# Fitting a nanobody to a VapC toxin

A surface that mixes acidic side chains, exposed backbone and hydrophobic patches asks several things of a binder at once. It must cover the greasy parts while giving polar groups a substitute for the water they lose. Here that surface belongs to a bacterial VapC family toxin from a type II toxin-antitoxin system, and the binder is a nanobody. Nothing is measured: every structure and outcome comes from a prediction model.

Target sequence: MKTIAIDASVVLKWYLDDESHGSEALTLLNSFVANEIELVAPALLEYEVISGLIIAQRRGRIPEPTLADAISAFQALNIRMEDISALGLRILFYSKKYDRSAYDAAYLAVAEQVKADFITADRALYNAVHNDLNWVKLIQA

Starting nanobody: DVQLVESGGGLVQPGGSLRLSCAASESISDFVRAAWYRQGPGEQRELVAVISSRDRTTYADSVKGRFTISRDNAKNMVYLLMSNLRPEDTAVYYCNRLFRSPWGQGTQVTVSS

A model of the two together, with the target as the first chain:
Amino acid sequence: MKTIAIDASVVLKWYLDDESHGSEALTLLNSFVANEIELVAPALLEYEVISGLIIAQRRGRIPEPTLADAISAFQALNIRMEDISALGLRILFYSKKYDRSAYDAAYLAVAEQVKADFITADRALYNAVHNDLNWVKLIQA
Amino acid sequence: DVQLVESGGGLVQPGGSLRLSCAASESISDFVRAAWYRQGPGEQRELVAVISSRDRTTYADSVKGRFTISRDNAKNMVYLLMSNLRPEDTAVYYCNRLFRSPWGQGTQVTVSS
């Protein structure tokens, strides 16, 4: 069973109906729940998903009552969360080399640790690293 | 604890149509997503169609153009209108919130001549 790392940009497409490439993201979710793949992320994912949903609600992109449902649905998936406590220097390395935040670098470091492809919908992150890191993929058709 | 009950399945000839219904025990207006899934013989359960709280829809490629998901908040119902049915659409169909437990018993759809 293949392990794939994901970030909040992919998860938000599952719950926000105005996102591009929603069907591609839902295909990935379907593969996960069908036990065809395993999903992994740093525990930071939970904070970033909740933050993204709150911001979306404040901007009128999702009604407040459905916000609680979206958070509950995400948590019920029980996506495997990796501990980053031993990854500080790898996070620093990726952050400095690619001029990315420590948050972005944490996803790269976790994917590297577990030897997983990393699928993101964040085009800026993808563009910054994909020429060097062939295991980083962009969610799209 | 929301209970969801599927109905409307049956035996239909290729090219035929069916409408599946999903009755919820409480309000569906707050569901971020509702979905229909199916599981064919010896297969894993797969997502077929998704509808958002704003009636935005997404479909699996295998059913796009043939199936229509809809919802009626006043009746707490989610529907799947299936057209131009094919033998490969034979499956137990399940309704749920997006990938939540528990699952209902489903409703059997059999497409055979």

Numbering is sequential along each chain, with no antibody scheme applied. Each candidate is compared with the baseline, the best design so far, and its substitutions carry forward only if it becomes the new baseline.

## R54D/T58I

R54D/T58I, both in CDR2, is predicted to weaken binding greatly. In the baseline, Arg54 hydrogen-bonds to the backbone of target Gly60, while Thr58 rests against target Ser23 and Leu26. The model cannot place this candidate reliably, so there are no new contacts to separate the two effects.

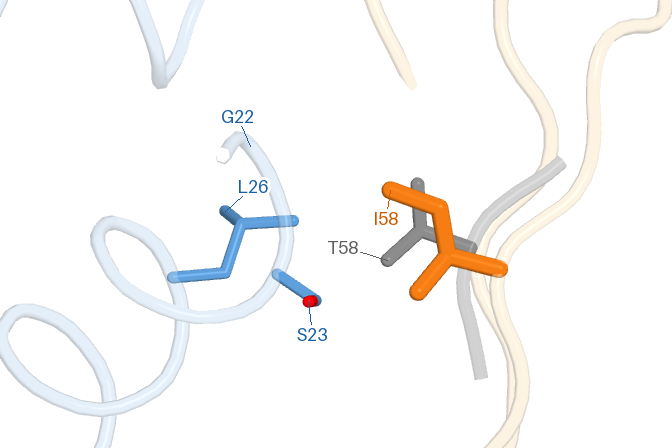
T58I beside target Gly22, Ser23 and Leu26, with the old side chain gray, the new one orange and target residues blue. Throughout, dashed lines are the polar contacts of just the one model drawn; the discussion ignores those that don't recur across predictions.

## D30N/R54D

With D30N/R54D, the nanobody is far less likely to bind, by the model. Asp30 in CDR1 originally lies against target Pro65, and the candidate has no dependable pose. Suspicion falls on the recurring R54D, since aspartate cannot donate a hydrogen bond to a backbone carbonyl as arginine can.

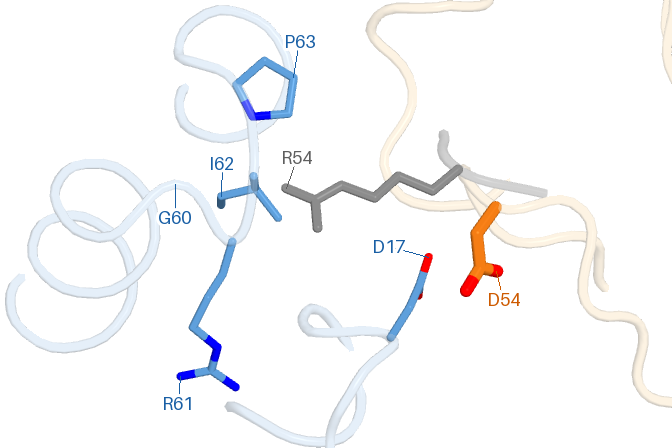
R54D near target Asp17, Gly60, Arg61 and Pro63.

## F31K/V32K

The CDR1 pair F31K/V32K is predicted to be very harmful. Phe31 only grazes target Thr66 and Asp69, but Val32 nestles among target Tyr15, Asp69 and Ala70. No convincing complex emerges with the lysines. Despite the nearby acid, the valine's niche may be too snug for a long, charged side chain.

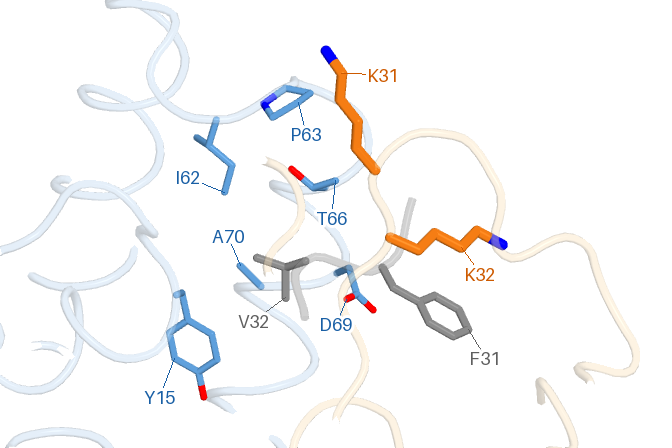
F31K/V32K overlaid on the baseline pose, near target Tyr15, Thr66, Asp69 and Ala70.

## S52A

The S52A candidate is predicted to bind much worse. Ser52 in CDR2 touches and hydrogen-bonds to target Asp17. Alanine removes only the hydroxyl, yet the nanobody's placement becomes uncertain, suggesting that this small polar contact is an anchor.

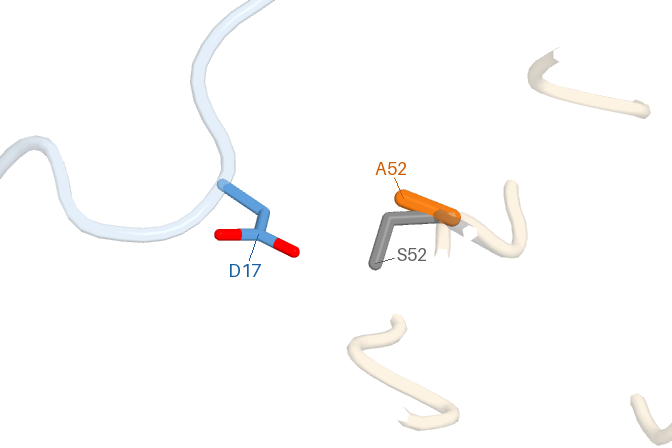
S52A overlaid on the baseline pose, beside target Asp17.

## V32I/R56Q

V32I/R56Q is predicted to weaken binding. Ile32 keeps the valine's contacts and adds target Thr66. In CDR2, Gln56 still touches target Asp17 but lacks the arginine's hydrogen bond to its backbone. CDR3 also loses contacts with target Tyr15, Val33 and the Asp69 backbone, so either substitution may disturb the wider fit.

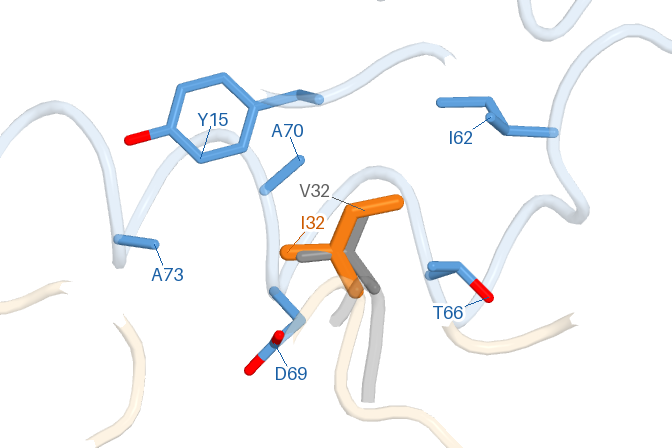
V32I among target Tyr15, Thr66, Asp69 and Ala70.

## D30N

On its own, D30N is predicted to be helpful, and it enters the baseline. Where Asp30 leans on target Pro65, Asn30 only brushes target Pro65, Thr66 and Asp69. The benefit may come from removing a negative charge near that target aspartate. This also points to R54D as the damaging half of D30N/R54D.

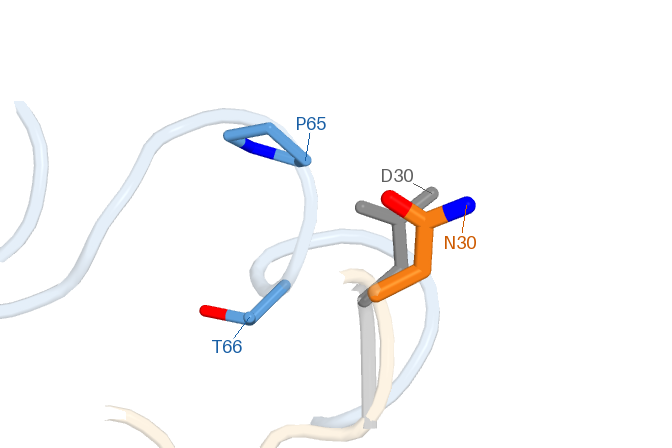
D30N near target Pro65 and Thr66.

## F31I/R33L

The model makes F31I/R33L far less likely to bind. Phe31 has only glancing contacts, whereas its CDR1 neighbor Arg33 hydrogen-bonds to the backbone of target Lys13 and Trp14. A leucine side chain cannot do that, which may explain why the candidate finds no reliable position, though F31I could contribute.

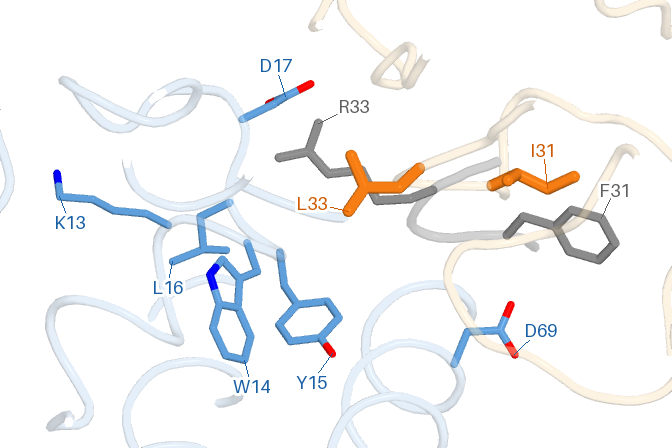
F31I/R33L near target Lys13, Trp14, Asp17 and Asp69.

## S29A

S29A is predicted to be harmless but brings no clear gain, so the baseline stays. Serine and alanine both just skim target Thr66, suggesting that this CDR1 hydroxyl does little at the interface.

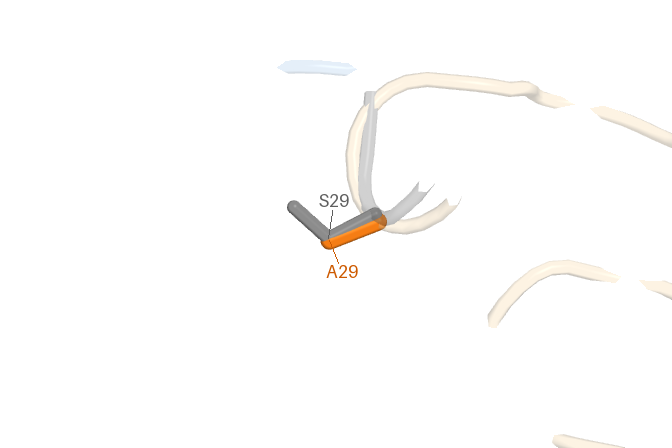
S29A, with no target residue close enough to draw.

## F31S/V32R

Predicted binding weakens sharply with F31S/V32R. Baseline Val32 sits against target Tyr15, Thr66, Asp69 and Ala70, with Phe31 at the fringe, and the candidate cannot be placed with confidence. As with lysine, a long cation probably fits poorly at position 32, although both candidates also remove the Phe31 ring.

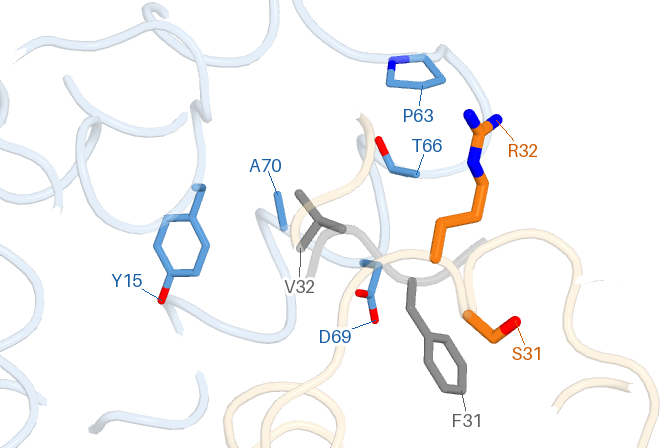
F31S/V32R overlaid on the baseline pose, near target Tyr15, Thr66, Asp69 and Ala70.

## T58I/F99W

T58I/F99W is predicted to strengthen binding, and both substitutions join the baseline. Ile58 retains target Ser23 and Leu26 and adds Gly22, plausibly covering this helix better with its nonpolar branches. In CDR3, Phe99 touches target Leu29 and Val33, while Trp99 keeps only Val33. Binder Arg54 also recovers its hydrogen bond to target Gly60. Neither substitution can take sole credit.

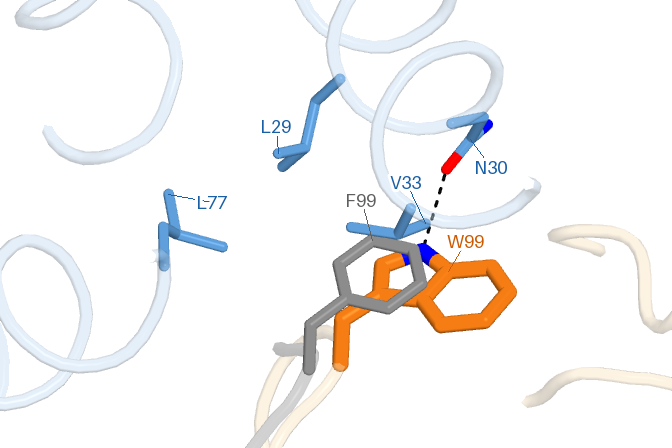
F99W near target Leu29, Asn30, Val33 and Leu77.

## R33L

R33L alone is predicted to be very harmful. The arginine's hydrogen bonds to the backbone of target Lys13 and Trp14 vanish, leaving leucine in faint contact with target Trp14 and Asp69. Binder Ile58 also slips off target Gly22. Those backbone bonds appear central to the interface.

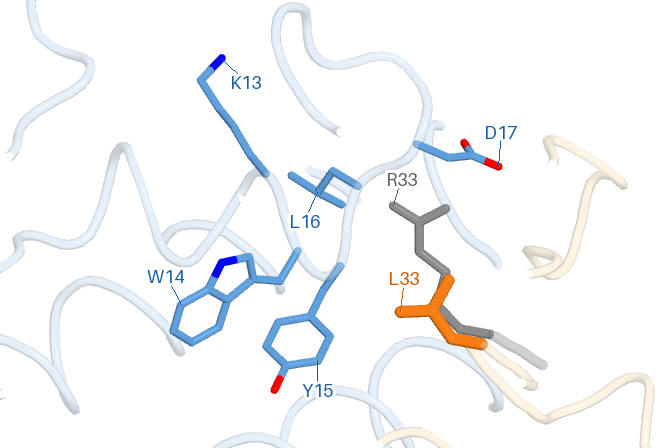
R33L beside the target stretch from Lys13 to Asp17.

## I58R

With I58R, the nanobody is predicted to bind worse. Arg58 still touches target Gly22 and forms hydrogen bonds to target Ser23 and the Glu19 backbone, but it leaves target Leu26. The new polar bonds must compete with water and probably fail to repay the lost hydrophobic contact.

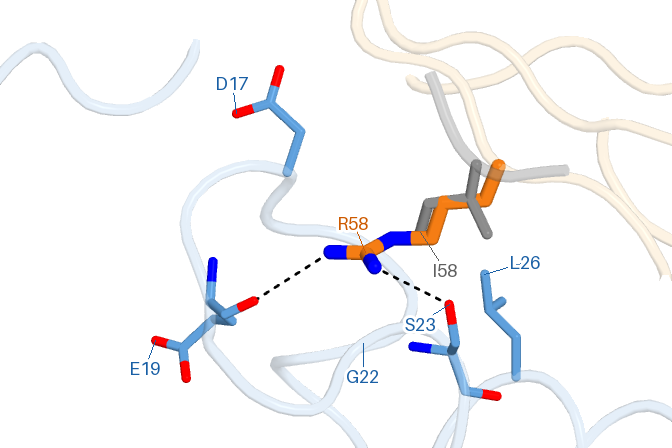
I58R near target Glu19, Gly22, Ser23 and Leu26.

## I58T/R100E

I58T/R100E makes binding much less likely, by the model. Returning to Thr58 gives up target Gly22. In CDR3, Arg100 forms a salt bridge with target Asp69 and lies along Ser72 and Ala73 of the same helix. Glu100 keeps the Ala73 contact but puts a negative charge beside Asp69. Repulsion is a likely cause, though the reversion may add to it.

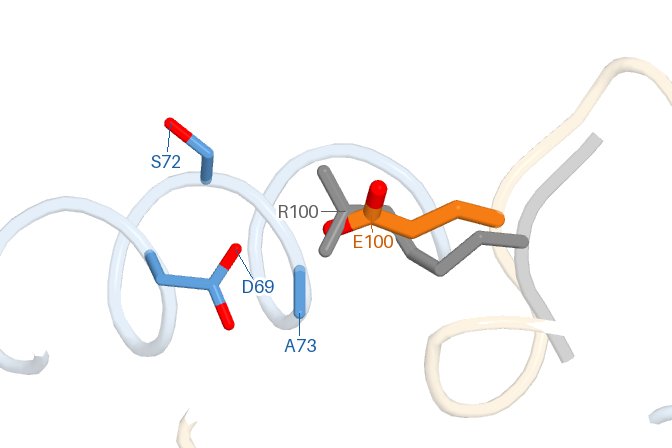
R100E near target Asp69, Ser72 and Ala73.

## S29D

S29D leaves predicted binding about the same and is not carried forward. Like serine, aspartate makes only passing contact with target Pro65 and Thr66. This position seems peripheral enough to accept a charge.

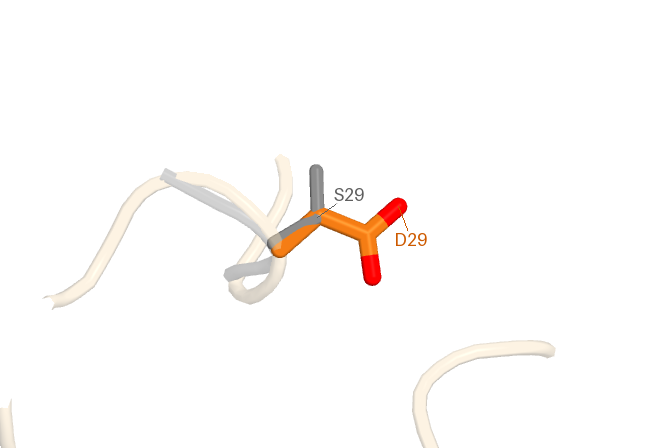
S29D, with no target residue near enough to show.

## A34M/D55G

The A34M/D55G candidate is predicted to bind better and becomes the baseline. Neither position holds a steady target contact before or after, so direct contacts do not explain the gain. Nearby, binder Phe31 settles onto target Asp69 and binder Ser53 onto target Pro63, while binder Val32 loses its packing against Asp69. The substitutions may adjust how CDR1 and CDR2 sit.

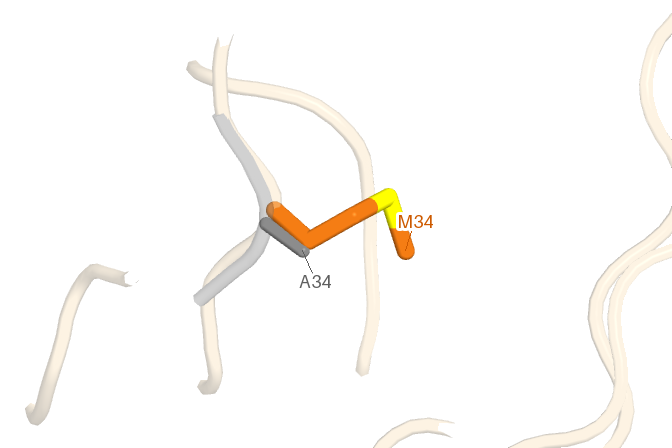
A34M, with no target residue within drawing range.

## R33W/I58L

R33W/I58L is predicted to weaken binding severely. Trp33 touches target Trp14 and Asp17 and keeps the hydrogen bond to the Trp14 backbone, but loses the one to target Lys13. Leu58 holds target Leu26 while giving up Gly22 and Ser23. Elsewhere, binder Asn30 gains target Pro65 and binder Ser53 loses target Pro63. Both new side chains may fit less well, and their effects cannot be separated.

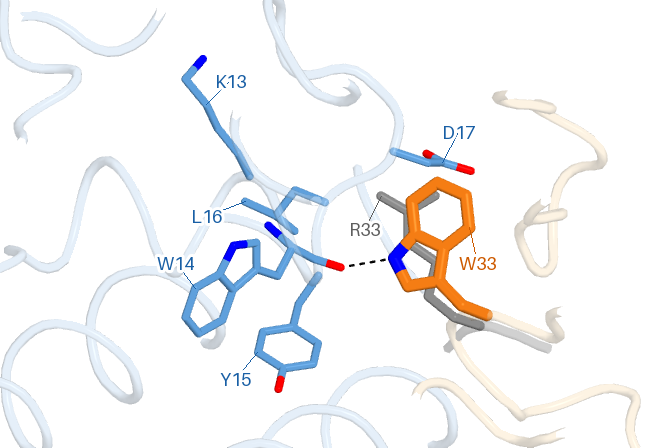
R33W beside the target stretch from Lys13 to Asp17.

## What this target wants from a binder

The best design overall carries D30N/A34M/D55G/T58I/F99W. It is predicted to bind far better than the starting nanobody, with a confidently modelled interface.

Final sequence: DVQLVESGGGLVQPGGSLRLSCAASESISNFVRMAWYRQGPGEQRELVAVISSRGRTIYADSVKGRFTISRDNAKNMVYLLMSNLRPEDTAVYYCNRLWRSPWGQGTQVTVSS

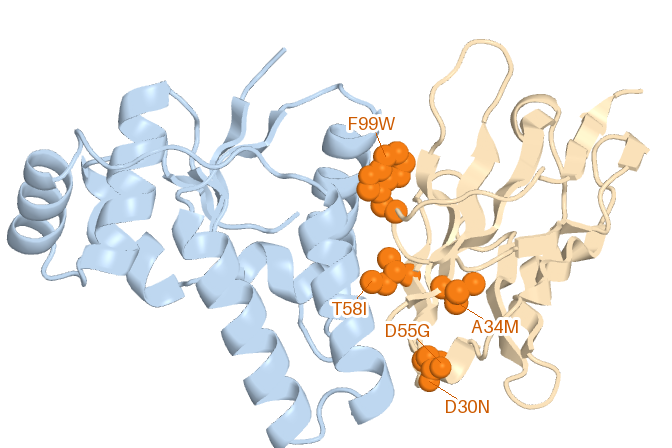
The final complex, with the target pale blue, the binder pale orange and side chains that differ from the start as orange spheres.

The predictions favor specific hydrogen-bond donors along the target stretch from Lys13 to Asp17. Binder Arg33 reaches its backbone and binder Ser52 engages Asp17, and single substitutions support both. Target Asp69 is met by positive charge, through salt bridges from binder Arg97 and Arg100.

Around these polar anchors, the model favors well-fitted nonpolar side chains: a compact valine at binder position 32 and isoleucine at 58, with binder Leu98 and Trp99 covering target Leu26, Leu29 and Val33. It also prefers neutral asparagine to aspartate at binder position 30, and favors Met34 with Gly55 as a pair. Position 29 tolerates both alanine and aspartate.

The predictions argue against acids at binder positions 54 and 100, long cations at 32, and losing the donors at 33 or 52, although the evidence at 32 and 100 comes only from paired substitutions. At position 58, they favor keeping the hydrophobic contact with target Leu26 over trading it for extra hydrogen bonds.